Researcher: The target is the double-stranded RNA-binding domain of ribonuclease 3 from Dehalococcoides mccartyi. The site spans strands, nearby helices and loops, and the binder is a nanobody, numbered sequentially along its chain.

Target: DYKSRLQELIQAQLQLTPRYRITNFSGPEHNRLFIAEVYAEDRVFAEGSGRSKKEAETNAAKVALQQFEN

Starting nanobody: QVQLQESGGGLVQAGGSLRLSCAASGSISSDYDLDWDRQAPGKQRELVATISGELLALYADSVKGRFTISRDNAKNTVYLQMNSLKPEDTAVYYCNAERENPSGGIDNYWGQGTQVTVSS

Predicted complex (target, then binder):
Amino acid sequence: DYKSRLQELIQAQLQLTPRYRITNFSGPEHNRLFIAEVYAEDRVFAEGSGRSKKEAETNAAKVALQQFEN
Amino acid sequence: QVQLQESGGGLVQAGGSLRLSCAASGSISSDYDLDWDRQAPGKQRELVATISGELLALYADSVKGRFTISRDNAKNTVYLQMNSLKPEDTAVYYCNAERENPSGGIDNYWGQGTQVTVSS
């Protein structure tokens, strides 16, 4: 899963542990959008969105992985 | 398991204030997000406010500046302070507790709701 892969990579490369936070939400229940950031200390690695908090966090991890693996 | 009970609803005139409380019968730890949702008659339920275990609060645009969510983990309680109430705020307000469990699924618990009616 993307969150676990990102944790292994960030811990190995930066000796940090990624954390997640929801920074915004909008829309009605059936079309809701959440925005999440993945970060460590003061550094934000990526942002992701989704229809649930978990989906937004997972997508933030996916985006971060793509940035580190390039 | 967590059981949630809302209180503090009632009838209030426009411009008035109410404070909702939601008491949990089980332990709620900092790994729970605590939410207030509302559902007006004939409308779909909407998320009004959410507060994380790190006390980061977010609000729907329709209530920003008027509503404040807070939590007291020692008392297993979440609050919603509602100021400058409008008739459009009339709804049943529901408390919700949500966390990711160790298996990767979502634990999600709802209260039975408390009615808020704002008269013009």
């Amino acid at each position: 899963d993307y969150k676990s892969r990102l944790q292994e990579l960030i811990q190995a490369q930066l000796q940090l542990t990624p954390r997640y936070r929801i920074t915004n939400f909008s829309g009605p229940e059936h079309n809701r959008l959440f925005i999440a950031e993945v970060y460590a200390e003061d550094r934000v690695f990526a942002e992701g969105s989704g229809r649930s908090k978990k989906e937004a966090e997972t997508n933030a991890a996916k985006v971060a992985l793509q940035q580190f693996e390039n | 398991q967590v059981q949630l009970q809302e209180s503090g609803g009632g009838l209030v005139q426009a411009g008035g204030s109410l404070r909702l409380s939601c008491a949990a019968s089980g332990s709620i730890s900092s790994d729970y997000d605590l939410d207030w949702d509302r559902q007006a008659p004939g409308k779909q339920r909407e998320l009004v406010a959410t507060i994380s275990g790190e006390l980061l609060a977010l609000y729907a645009d329709s209530v920003k500046g008027r509503f404040t969510i807070s939590r007291d983990n020692a008392k297993n309680t979440v609050y919603l302070q509602m100021n400058s109430l409008k008739p459009e705020d009339t709804a049943v307000y529901y408390c919700n507790a949500e966390r990711e469990n160790p298996s990767g699924g979502i634990d999600n618990y709802w209260g039975q709701g408390t009615q808020v009616t704002v008269s013009s």

How do they meet?

Modeller: Every structure and binding outcome here is a computed prediction, not a measurement. The binder's D33, D35 and T50 engage the target's helical K53, while its L47, T50, L58 and A60 gather around target F25 on a strand. Binder E54 and E100 pair with target R19 and K3, respectively.

Researcher: What do E54->D and L56->T in CDR2 do alongside I106->D in CDR3?

Modeller: Predicted affinity holds about level, so the start remains the running best. The binder loses its salt bridge to target R19 and its packing against R21, but D106 gains a salt bridge to target K54. These may offset each other.

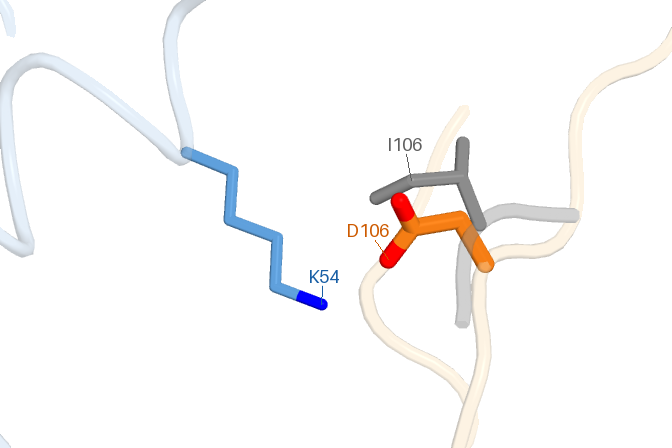
I106->D beside target K54, with the old side chain gray, the new one orange and target residues blue. The close-ups each come from a single predicted structure, whose polar contacts are dashed; the text follows the consensus of the predictions, so the two can differ.

Researcher: And T50->K with E54->Q, both in CDR2?

Modeller: Predicted binding is far weaker. T50 touched target F25 and hydrogen-bonded to K53, while E54 paired with target R19. The variant cannot be placed reliably, though a lysine beside target K53 could plausibly cause crowding and repulsion.

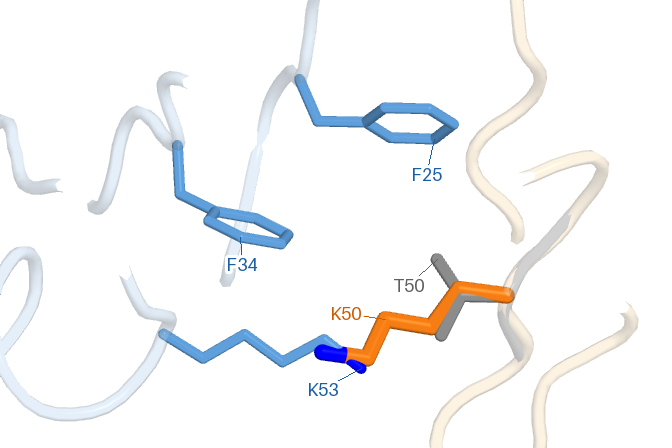
T50->K, overlaid on the earlier pose, with target F25, F34 and K53.

Researcher: What about L58->F alone, in CDR2?

Modeller: Predicted affinity falls. Leucine lay along the target strand from I22 to F25. A rigid ring may fit poorly there, but the new pose is too uncertain to tell.

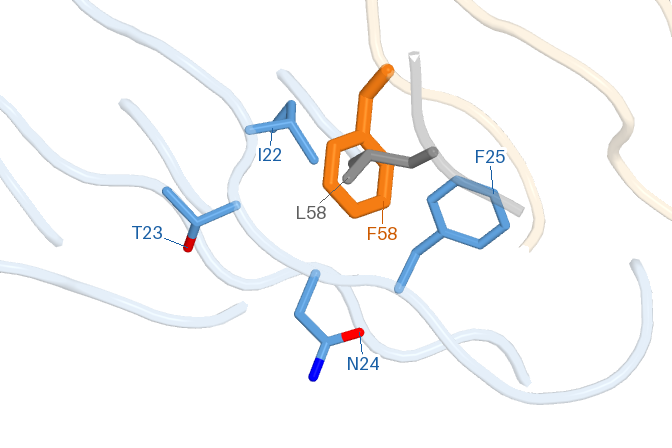
L58->F with target I22, T23, N24 and F25.

Researcher: And L58->D?

Modeller: That is predicted to impair binding severely, again with no dependable pose. A short, charged side chain probably cannot replace leucine's packing along the strand.

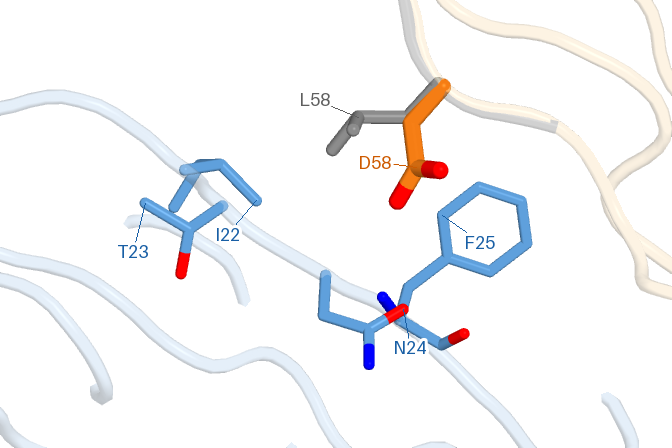
L58->D, overlaid on the earlier pose, with target I22 through F25.

Researcher: What comes of S52->Q in CDR2 with L58->V and I106->V?

Modeller: The modelled interaction gets stronger, making this the running best. Serine had no lasting contact, whereas Q52 rests against target I22 and hydrogen-bonds to its backbone and to target E57. V58 still covers target T23 to F25, V106 lets go of target K54, and binder E98 now touches target K53. The new hydrogen bonds may help, but no change is isolated.

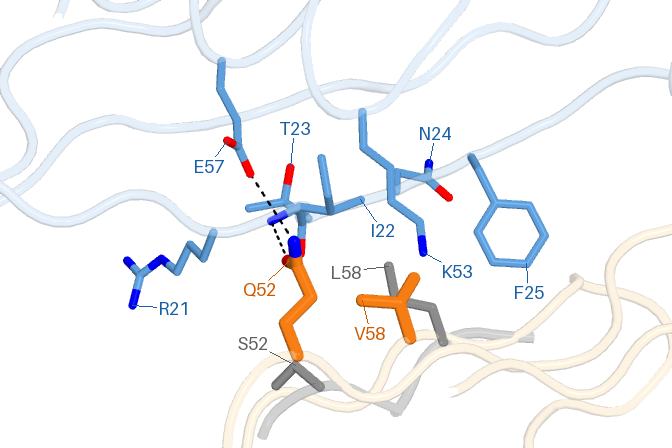
L58->V and S52->Q with target R21 through F25, K53 and E57.

Researcher: From there, what of D31->L in CDR1 with L56->F?

Modeller: The pair is predicted to be tolerated, without gain, and is not kept. Neither residue at binder position 31 holds a contact. F56 packs against target R21, which leucine only grazed, while binder E100 loses its packing against target K54.

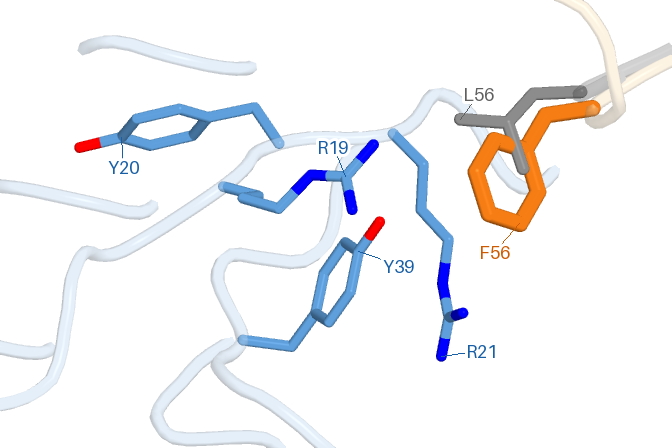
L56->F with target R19, Y20, R21 and Y39.

Researcher: And L56->F by itself?

Modeller: Predicted binding is about the same, so leucine stays. The ring again lies against target R21, apparently too little to matter in this setting.

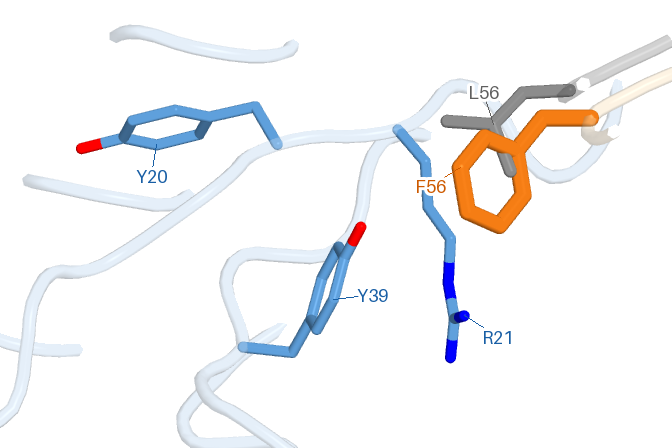
L56->F with target Y20, R21 and Y39.

Researcher: What does Q52->N do?

Modeller: Predicted affinity rises, and N52 is carried forward. The shorter amide gives up the hydrogen bonds to target I22 and E57 and only brushes R21. However, binder E54 gains a salt bridge to target R19 and a hydrogen bond to Y39. The loop may settle better, even though binder E100 now sits near the like-charged target E57.

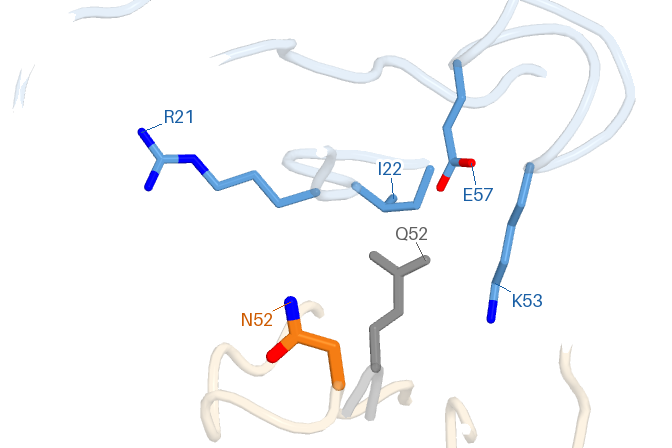
Q52->N with target R21, I22, K53 and E57.

Researcher: How does L56->F fare with N52 present?

Modeller: Here it is predicted to improve binding, and it joins the running best. Leucine packed against target R21 alone, while the broader ring reaches T23 too. The same change was neutral with Q52, so its value appears to depend on the rest of the loop.

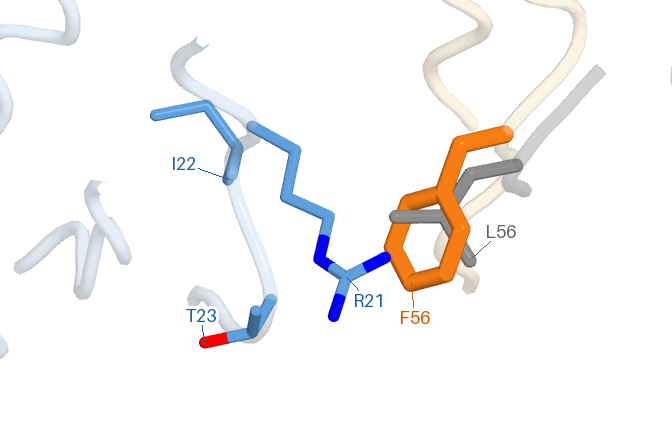
L56->F with target R21, I22 and T23.

Researcher: What about F56->P?

Modeller: The modelled interaction gets much weaker, and no trustworthy pose emerges. Proline removes the ring that covered target R21 and T23, and its constrained backbone may distort CDR2.

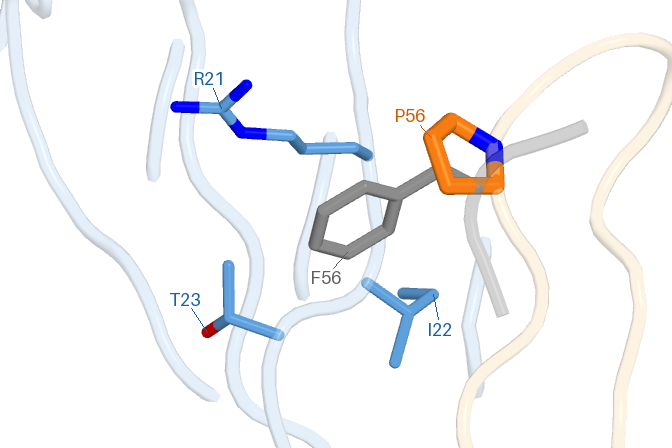
F56->P with target R21, I22 and T23.

Researcher: Suppose a trial combines T50->W, F56->N and, in CDR3, E100->D?

Modeller: Predicted affinity falls sharply. W50 presses against target R21, I22 and K53 but lacks threonine's hydrogen bond to that lysine, which also loses its salt bridge with binder D33. N56 trades target T23 for a hydrogen bond to Y39, and D100 retains the salt bridges to target K3 and K54. Disruption around K53 is a plausible cause, though the changes are not separated.

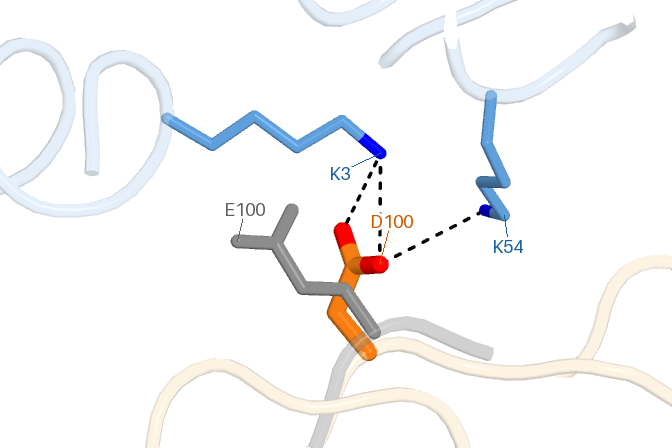
E100->D with target K3 and K54, the old binder overlaid on the new pose.

Researcher: And E54->F?

Modeller: Predicted affinity hardly moves, and glutamate stays. Its salt bridge to target R19 and hydrogen bond to Y39 give way to ring packing against R19. Arginine can partner both acids and aromatics, which may explain the even trade.

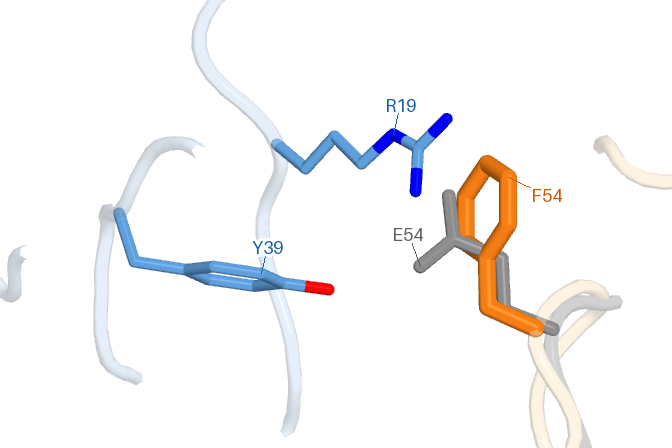
E54->F with target R19 and Y39.

Researcher: What happens with F56->Y and Y59->G in CDR2, plus E98->R in CDR3?

Modeller: Together they are predicted to be damaging. Y56 keeps the packing against target R21 and T23, and binder position 59 only skims target F25 either way. R98 loses a faint contact with target K53. Elsewhere, binder V58 shifts from target N24 to I22, and binder E100 loses its salt bridge to target K3. That loss or glycine's flexibility might contribute, but the contacts identify no clear cause.

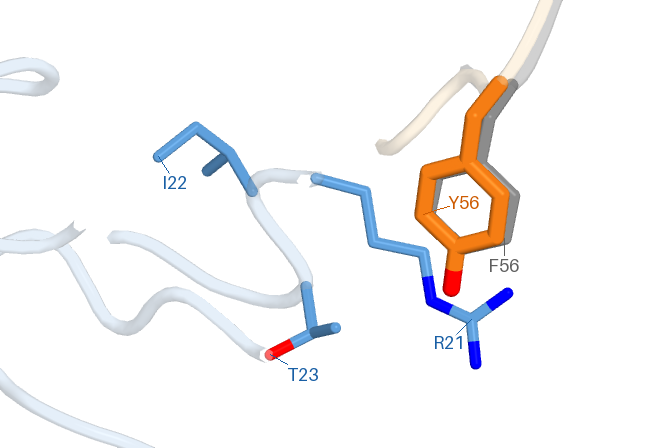
F56->Y with target R21, I22 and T23.

Researcher: How about D33->E in CDR1 with E100->V?

Modeller: Predicted binding is weaker. E33 still pairs with target K53 but brings its negative charge near target E57. V100 keeps the packing against target K54 while forfeiting salt bridges to K3 and K54. Either could be costly.

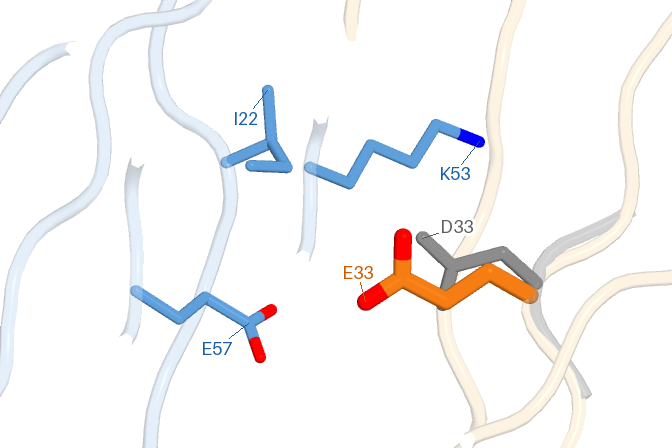
D33->E with target I22, K53 and E57.

Researcher: And D33->Y with V58->E?

Modeller: This pair is predicted to be advantageous and becomes the running best. Y33 exchanges the salt bridge with target K53 for packing against R21, I22, K53 and E57, plus a hydrogen bond to E57. E58 covers the same strand residues as valine, perhaps because it has more hydrocarbon length than aspartate. Binder T50 also gains contact with target I22, and binder N52 hydrogen-bonds to target Y39 and the Y20 backbone. Neither change can take the credit alone.

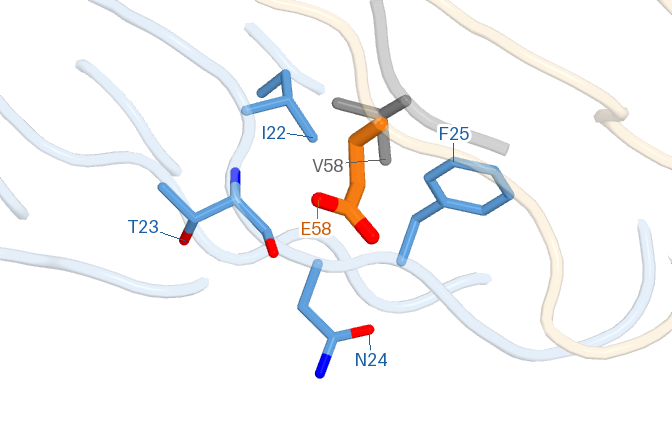
V58->E with target I22, T23, N24 and F25.

Researcher: What does T50->E do?

Modeller: Predicted binding becomes far weaker, so threonine stays. The nanobody adopts a different pose, in which E50 hydrogen-bonds to the target's I22 backbone but loses target F25 and K53 and approaches the negative E57. With the lysine and tryptophan trials, this suggests that larger side chains fit poorly here, whatever their charge.

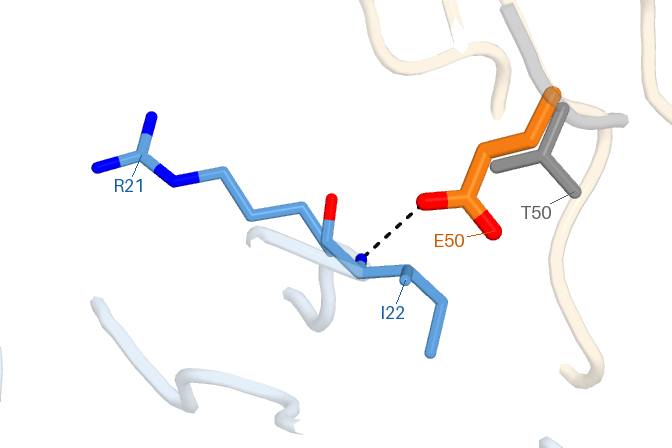
T50->E with target R21 and I22, the old binder overlaid on the new pose.

Researcher: Which design is best overall?

Modeller: The one carrying D33->Y, S52->N, L56->F, L58->E and I106->V. Its predicted binding is far stronger than the start's, and its interface is modelled with confidence.

Final nanobody: QVQLQESGGGLVQAGGSLRLSCAASGSISSDYYLDWDRQAPGKQRELVATINGELFAEYADSVKGRFTISRDNAKNTVYLQMNSLKPEDTAVYYCNAERENPSGGVDNYWGQGTQVTVSS

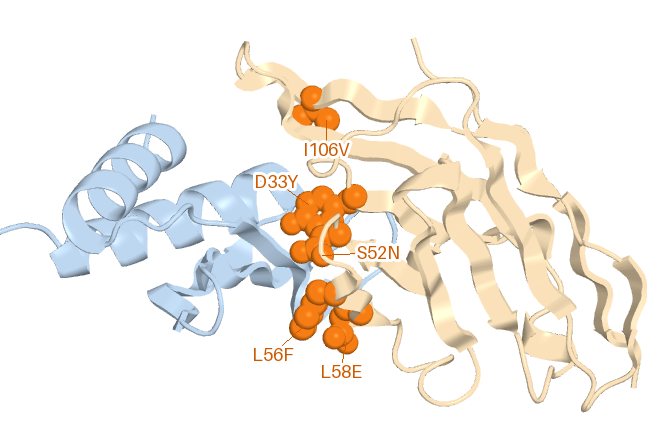
The final complex, with the target pale blue, the binder pale orange and side chains that differ from the start as orange spheres.

Researcher: So what does this target want from a binder?

Modeller: The predictions favor packing along the target's R21 to F25 strand, combined with polar partners for its basic residues. Around target K53, that means a small hydrogen-bonding threonine at binder position 50, an acid at 35 and, at least alongside E58, tyrosine at 33. In CDR2 they favor a short amide at 52 with phenylalanine at 56, while 54 accepts glutamate or phenylalanine against target R19. Leucine, valine and glutamate at 58 each cover the strand in their own settings.

Binder E100 pairs with target K3. In the framework, L47 covers target F25 and F34 and D37 pairs with target R32, although these two and D35 are never varied.

The predictions argue against larger residues at binder position 50, proline at 56, and phenylalanine or aspartate at 58. More tentatively, they discourage adding acids near target E57 or giving up the salt bridge to target K3.